User: An arginine stands out at this site, a positive charge beside a patch rich in leucine and threonine. The target is a probable 2-(5''-triphosphoribosyl)-3'-dephosphocoenzyme-A synthase from Streptococcus.

Target sequence: MISQQKIAIFSQLATKALLYEVTLTPKPGLVDSANNGSHTDMNLTTFLDSTQALAPHFQRYVELGYKHHQKKPQELFNLLRQEGILAEKAMFQATNGINTHKGVNFSFALLLGSTGAHLAKHPELLEKATFTAADSQAICQAIIPMTSHLIEIDLGDLQSKRELTYGEKLYLHYGIKGPRGEASQGYPSVWKKSLPYLRQLAKAEMTSRERQLRLLVFLMTFVEDANLIHRGSIEDLYQVRADSQILLKKATHFEHLVANLERYNQSMVERNLSPGGSADLLALSFYFAFLEKLL

Starting 81-residue minibinder: SEVKREIERAARELARILDRIMDGDLSNDEIDRLIREADEIERRLDRLYDRTPPGNYKRKIKSLKTIAGQRRAVLRLFRVR

Here is the predicted structure of the unmutated complex.
Amino acid sequence: MISQQKIAIFSQLATKALLYEVTLTPKPGLVDSANNGSHTDMNLTTFLDSTQALAPHFQRYVELGYKHHQKKPQELFNLLRQEGILAEKAMFQATNGINTHKGVNFSFALLLGSTGAHLAKHPELLEKATFTAADSQAICQAIIPMTSHLIEIDLGDLQSKRELTYGEKLYLHYGIKGPRGEASQGYPSVWKKSLPYLRQLAKAEMTSRERQLRLLVFLMTFVEDANLIHRGSIEDLYQVRADSQILLKKATHFEHLVANLERYNQSMVERNLSPGGSADLLALSFYFAFLEKLL
Amino acid sequence: SEVKREIERAARELARILDRIMDGDLSNDEIDRLIREADEIERRLDRLYDRTPPGNYKRKIKSLKTIAGQRRAVLRLFRVR
Repeated sequence: MISQQKIAIFSQLATKALLYEVTLTPKPGLVDSANNGSHTDMNLTTFLDSTQALAPHFQRYVELGYKHHQKKPQELFNLLRQEGILAEKAMFQATNGINTHKGVNFSFALLLGSTGAHLAKHPELLEKATFTAADSQAICQAIIPMTSHLIEIDLGDLQSKRELTYGEKLYLHYGIKGPRGEASQGYPSVWKKSLPYLRQLAKAEMTSRERQLRLLVFLMTFVEDANLIHRGSIEDLYQVRADSQILLKKATHFEHLVANLERYNQSMVERNLSPGGSADLLALSFYFAFLEKLL
Repeated sequence: SEVKREIERAARELARILDRIMDGDLSNDEIDRLIREADEIERRLDRLYDRTPPGNYKRKIKSLKTIAGQRRAVLRLFRVR
């Protein structure tokens, strides 16, 4: 028997991750505690209302994974998807139709469901254990068989289609798989890149805010950010990646990084750019960071 | 002027609250104390708003009131239990 209180910690850490992401400041082009970035239809309060609406569903994702850990991976996926539809409806109702967290809700359905399944197999983790890097990797990798059907791309079929979706164009022309590609590969941007980077930052003397901002900029150096491409172009993505590499390289002092990010935000707003895909992966990374005690 | 000094004071206080939020590891007791601080700042800004004539200062006061409310809302969502 698992108590709701012991499971509630994991859903609470996921909502904490959403709160960390939206309050972190300055974030170029994104909604933060200082401004709305490139967004005209949402603000900080919109994200808070959305987070509050998602919280009960985050609890349900963990419960579903824990209860149904012995089901076939695609069957667990279907249960999580059904709850995810309810979560998305609650999010849109709370925000009057504004898409604040649709992508991150999808990802947390998978990651929290996988967390629940992992806890069922490793019940000692409920009893004050800190998660290891191996736990984080296992949680992410268990998503691969749950999502193998989401990437079904036949290049011949795409080339023969009269009309392509935006995502199909990105894949056909640039090989960019977007958020489905992250899920189908078990979120390699998180467990292979962001978490190792954050573990290195945790060895250095720096504030939590500094670690968080450096992680955001690090993600911006490599993430295939479909939201950014949609707002601008593929060329804008590559320019933002190059700029982000320079921002990190020149960030010898935290105060310089903050000032440079504030200036870069002005450029992003003028260009109508927002790295929403990097923001989503940042929130997912914060969740694991809390589990591993890295934040 | 008095209005300008009160605006600057409120802005500094709200900045310190944000810095504490971003540093993380907030206990419920700390959260409750910070909520009370945000509430007091907002009440002071309400009184200042009422006695400030239309213009740039009044718009800044309204902006700071919104920020105070947002930081209270963030803090409430950080509370565990």

How do they meet?

Reply: All structures here are computed, and every binding outcome is inferred from them rather than measured. On binder helix 1, Leu18 touches target Ser33, while Met22 lies against Leu24, Thr25 and that arginine, Arg209. On helix 3, Gln70, Val74, Leu77 and Phe78 cover a surface including target Leu19, Tyr20, Thr23, Leu44 and Leu48. Each mutant is compared with the parent, the best design so far.

User: What does Leu77Tyr do?

Reply: Predicted affinity is much higher, and this mutant becomes the parent. Tyrosine keeps leucine's contacts with target Leu19, Leu48 and Gln52 and adds a hydrogen bond to Asp49. A ring with a polar tip plausibly suits this partly polar patch. Contacts also shift elsewhere, with binder Met22 gaining target Tyr20 and Thr23 but losing Thr25.

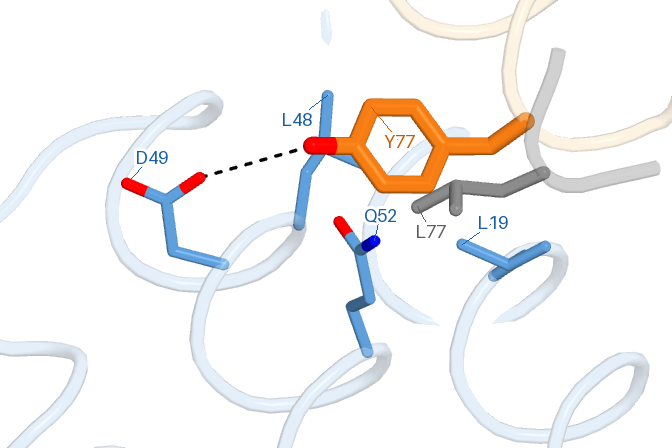
Leu77Tyr, old side chain gray and new orange, with target Leu19, Leu48, Asp49 and Gln52 in blue. The close-ups each come from a single predicted structure, whose polar contacts are dashed; the text counts only contacts that most of the models share.

User: And Asp19Trp/Asp25Phe/Ala73Met?

Reply: The modelled interaction gets much weaker, with no reliable placement of the binder. Asp19 on helix 1 forms a salt bridge with target Arg209, which tryptophan cannot do. Loop residue Asp25 has no steady contact, and Ala73 on helix 3 only grazes target Leu48. The lost charge is a likely cause, but the edits cannot be separated.

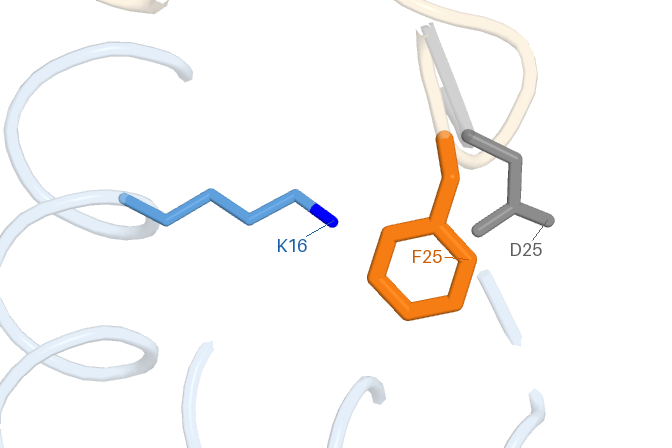
Asp25Phe laid onto the parent's pose, with target Lys16.

User: What about Ala15Asp/Gln70Phe/Ala73Leu?

Reply: The modelled interaction gets stronger, and all three edits carry forward. On helix 1, Asp15 pairs with target Arg209, where alanine had no steady partner. Phe70 gives up glutamine's hydrogen bond to the target Ser33 backbone and rests against Ser33, Ala34 and Leu44. The longer Leu73 settles onto target Leu48. Charge pairing and added nonpolar contact may both contribute.

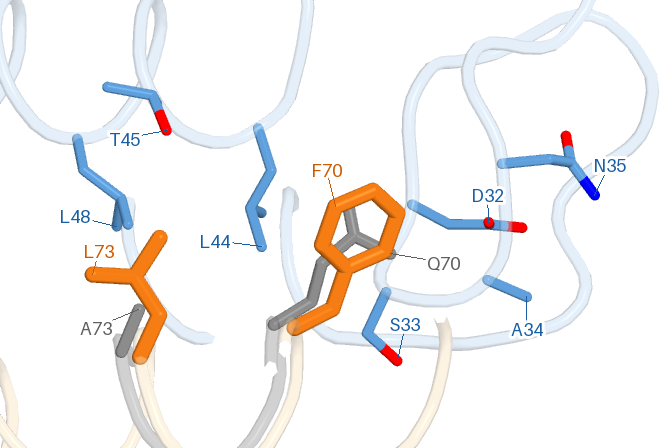
Gln70Phe/Ala73Leu with target Ser33, Ala34, Leu44 and Leu48.

User: How does Met22Thr fare?

Reply: Predicted affinity is far lower, and no dependable pose emerges. The parent's Met22 reaches target Tyr20, Thr23, Leu24, Arg209 and Gln212, with a backbone hydrogen bond to the last. Short, branched threonine probably cannot fill the space that flexible methionine occupies.

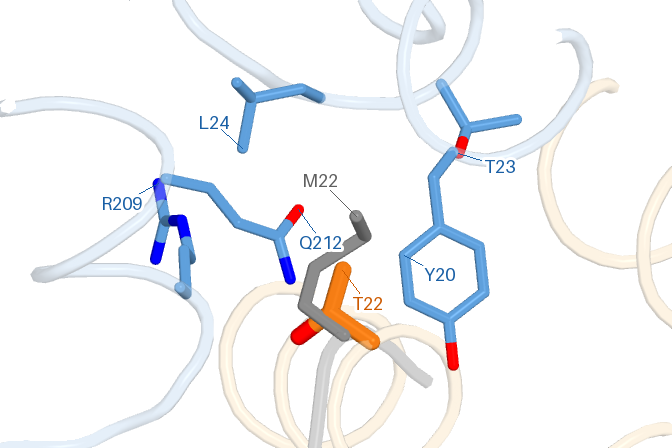
Met22Thr among target Tyr20, Thr23, Leu24, Arg209 and Gln212.

User: What happens with Leu18Tyr/Asp19Glu?

Reply: This pair makes the modelled interaction much weaker and leaves the pose uncertain. In the parent, Leu18 fits against target Thr23, Thr25 and Arg209, beside Asp19's salt bridge. Tyrosine may crowd that spot, while glutamate keeps the charge but extends its reach. Either could be responsible.

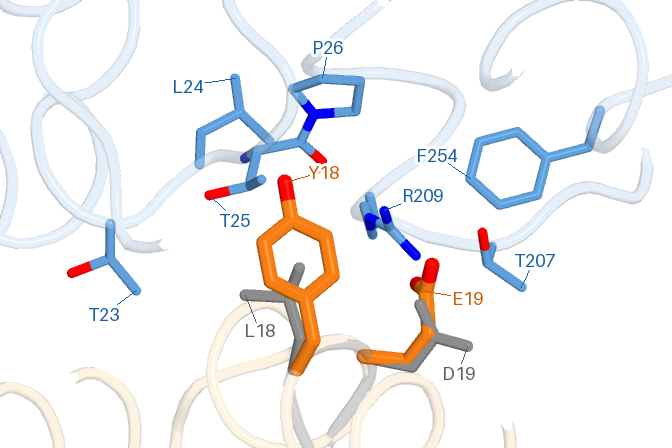
Leu18Tyr/Asp19Glu laid onto the parent's pose, with target Thr23, Thr25 and Arg209.

User: And Val74Thr?

Reply: Predicted affinity is much lower, without a convincing pose. Val74 on helix 3 sits against target Thr23. Threonine has nearly the same shape but replaces a methyl with a hydroxyl, suggesting that burying a polar group here is costly.

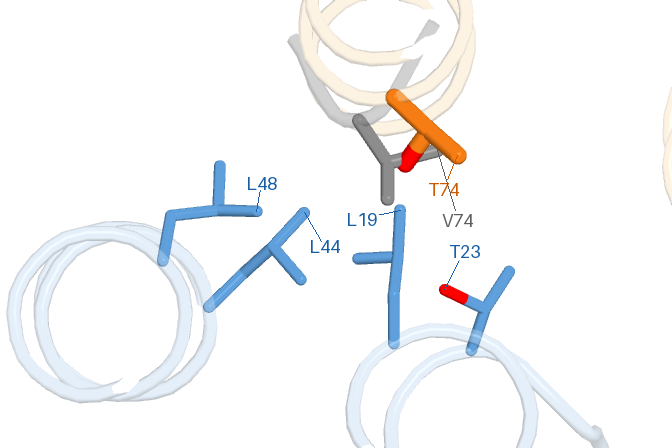
Val74Thr with target Leu19, Thr23, Leu44 and Leu48.

User: What does Arg71Thr change?

Reply: The modelled interaction gets far weaker, and the binder cannot be placed with confidence. Arg71 hydrogen-bonds from helix 3 to target Ser33. Threonine is probably too short to reach, and it is also less favorable in a helix.

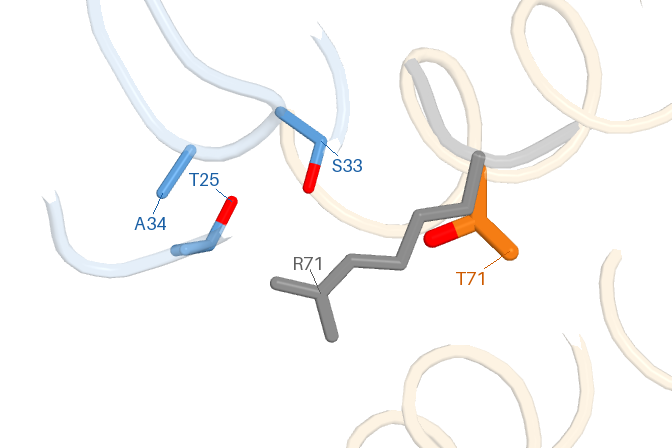
Arg71Thr laid onto the parent's pose, with target Thr25, Ser33 and Ala34.

User: How about Met22Trp/Gly24Ile?

Reply: The mutant has much lower predicted affinity and no trustworthy pose. A rigid indole may not fit methionine's space between target Tyr20, Leu24 and Gln212. Binder Gly24 only brushes Tyr20, but isoleucine could restrict the shape of its loop. Neither effect is isolated.

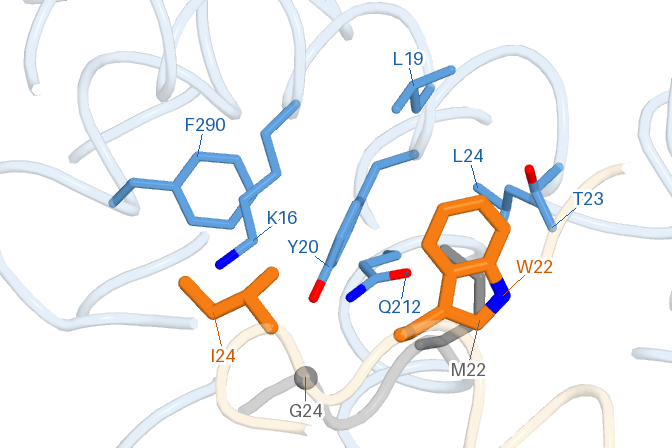
Met22Trp/Gly24Ile laid onto the parent's pose, with target Tyr20, Leu24 and Gln212.

User: And Phe78Tyr?

Reply: Here the modelled interaction gets much weaker, and the pose shifts. Phe78 on helix 3 touches target Leu19 and Tyr20, whereas tyrosine keeps only Tyr20. Binder Leu18 also loses target Thr23 and Thr25, and binder Tyr77 loses Leu48. The added hydroxyl may be hard to accommodate against this largely nonpolar surface.

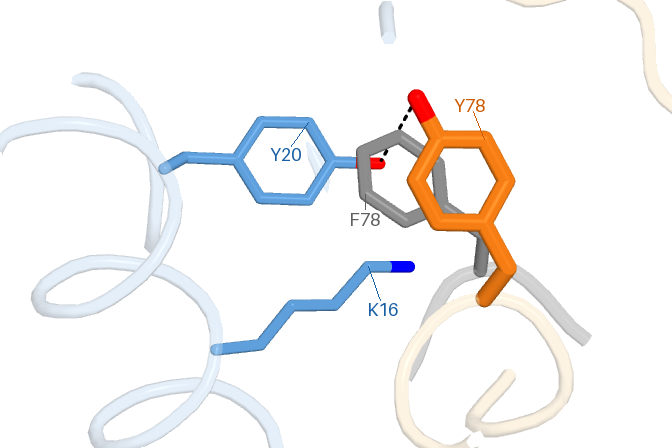
Phe78Tyr, with the parent laid onto the new pose, beside target Lys16 and Tyr20.

User: What comes of Gly24Ala/Tyr77Val?

Reply: Predicted affinity is far lower. Val77 retains target Leu19 but loses Leu48 and Gln52. In the loop, Ala24 gains backbone hydrogen bonds to target Lys16 and Tyr20, and its neighbors gain others. These apparently fail to offset the missing ring, though the two edits are not separated.

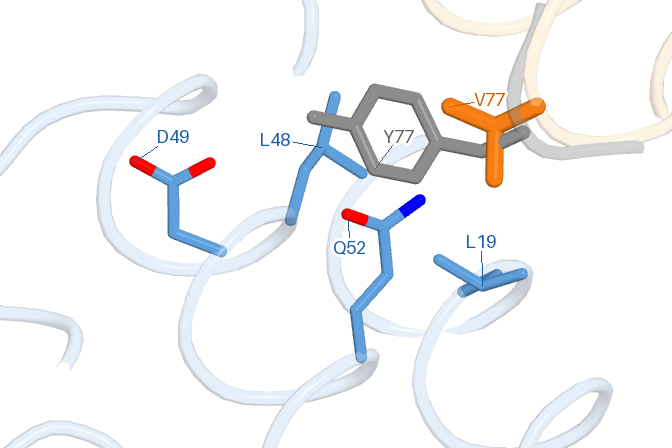
Tyr77Val with target Leu19, Leu48, Asp49 and Gln52.

User: What about Glu8Arg/Leu73Gln?

Reply: Predicted affinity is higher, making this mutant the parent. Position 73 trades leucine's contact with target Leu48 for packing and a hydrogen bond at Thr45, whose hydroxyl suits an amide. Binder Tyr77 gains a hydrogen bond to target Gln52, Val74 gains target Leu44, and Phe70 exchanges target Ala34 for Asn43. Position 8 on helix 1 has no steady contact before or after, so contacts cannot explain any part it plays.

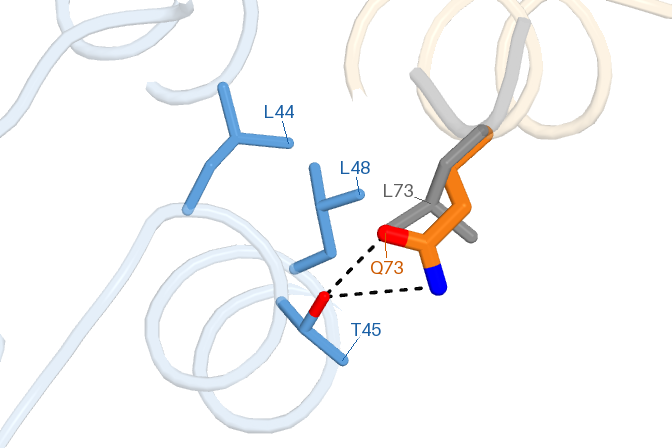
Leu73Gln with target Leu44, Thr45 and Leu48.

User: How does Met22Leu/Arg71Tyr do?

Reply: The modelled interaction gets much weaker. Leu22 keeps target Tyr20, Leu24 and Arg209 but no longer packs against Thr23 or Gln212, despite backbone hydrogen bonds to Ser208 and Gln212. Tyr71 preserves the bond to target Ser33, while binder Gln73 loses its bond to Thr45. Branched leucine may fit less well than methionine, but contacts are gained elsewhere too, so the cause is unclear.

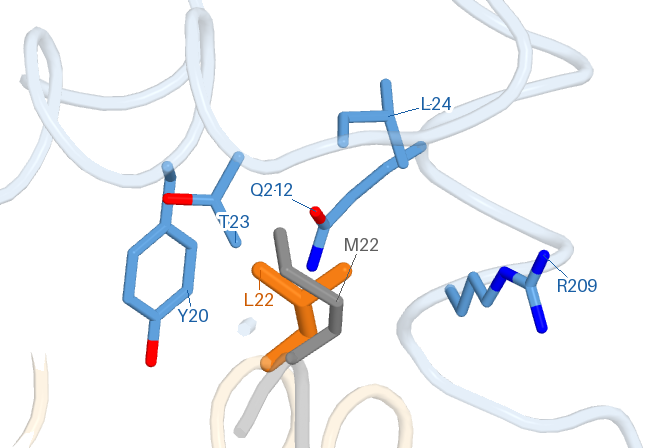
Met22Leu among target Tyr20, Thr23, Leu24, Arg209 and Gln212.

User: And Ile67Val/Tyr77Leu?

Reply: Together they give much lower predicted affinity. On helix 3, Val67 touches target Ala34 just as isoleucine does. Leu77 still meets target Leu19, Leu48 and Gln52 but lacks the hydrogen bond to Gln52. That agrees with the earlier gain from Leu77Tyr alone, although Ile67Val may share the cost.

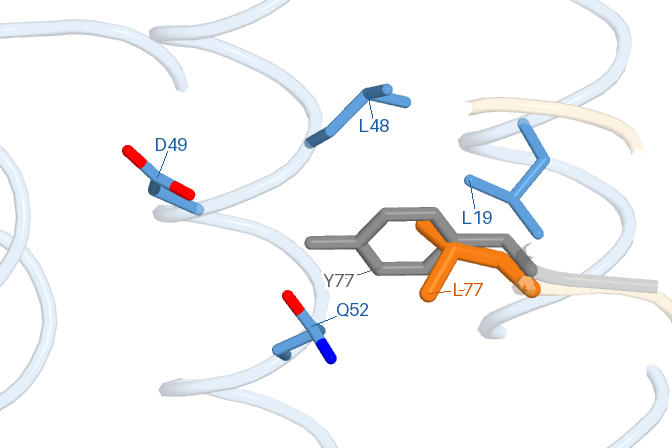
Tyr77Leu with target Leu19, Leu48, Asp49 and Gln52.

User: What does Asp23Pro/Gly24Tyr/Val74Ile do?

Reply: The modelled interaction gets far weaker, and the binder sits differently. Proline removes Asp23's hydrogen bond to target Ser208 and may distort the end of helix 1. Tyr24 grazes target Thr51 instead of Tyr20, and Ile74 keeps target Thr23 and Leu44 but loses Leu48. With the pose changed, no single edit can be blamed.

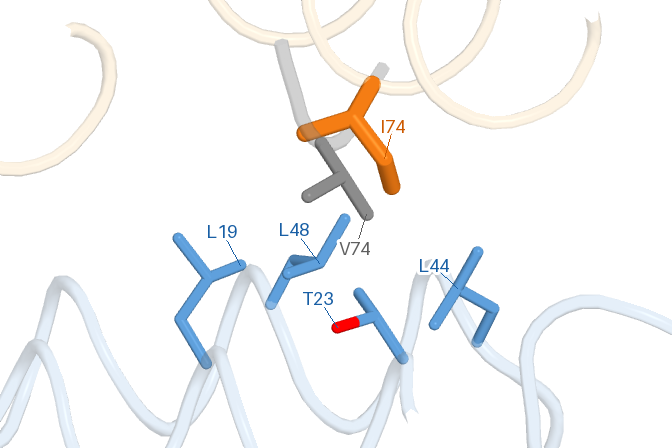
Val74Ile with target Leu19, Thr23, Leu44 and Leu48.

User: Which design is best overall?

Reply: The one carrying Glu8Arg/Ala15Asp/Gln70Phe/Ala73Gln/Leu77Tyr relative to the start. Its predicted affinity is much higher than the starting design's, and its interface is modelled with confidence.

Final sequence: SEVKREIRRAARELDRILDRIMDGDLSNDEIDRLIREADEIERRLDRLYDRTPPGNYKRKIKSLKTIAGFRRQVLRYFRVR

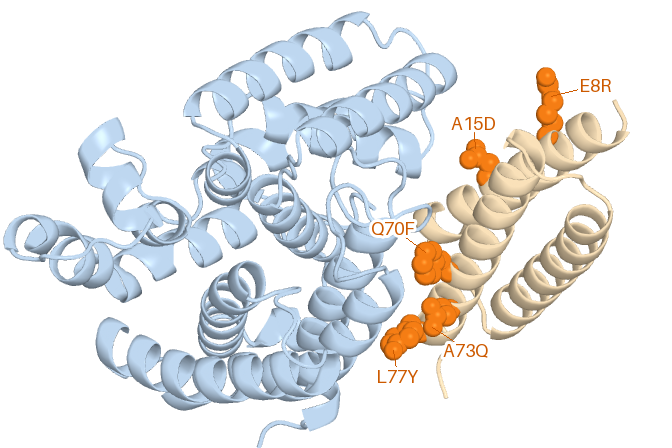
The final complex, target pale blue and binder pale orange, with side chains that differ from the start as orange spheres.

User: So what does this target want from a binder?

Reply: On helix 1, the predictions favor Asp15 and Asp19 pairing with target Arg209, Leu18 against target Thr23 and Thr25, and Asp23 bonding to target Ser208. Between them, flexible Met22 fills the space around target Tyr20, Leu24 and Gln212.

On helix 3, they favor small, nonpolar Val74, hydroxyl-free Phe78, and a tyrosine at 77 that covers target Leu19 and Leu48 while reaching a polar partner. Long Arg71 supplies a hydrogen bond to target Ser33. Phe70 on target Leu44 and Gln73 on target Thr45 also appear suitable, though, like Asp15, they are supported only by combined edits.

The predictions argue against adding hydroxyls at 74 or 78, shortening 71 or 77, and putting branched or bulky residues at 22. Every mutant that alters Asp19 or Gly24 also has much lower predicted affinity, but always alongside other edits, so those cautions are less certain.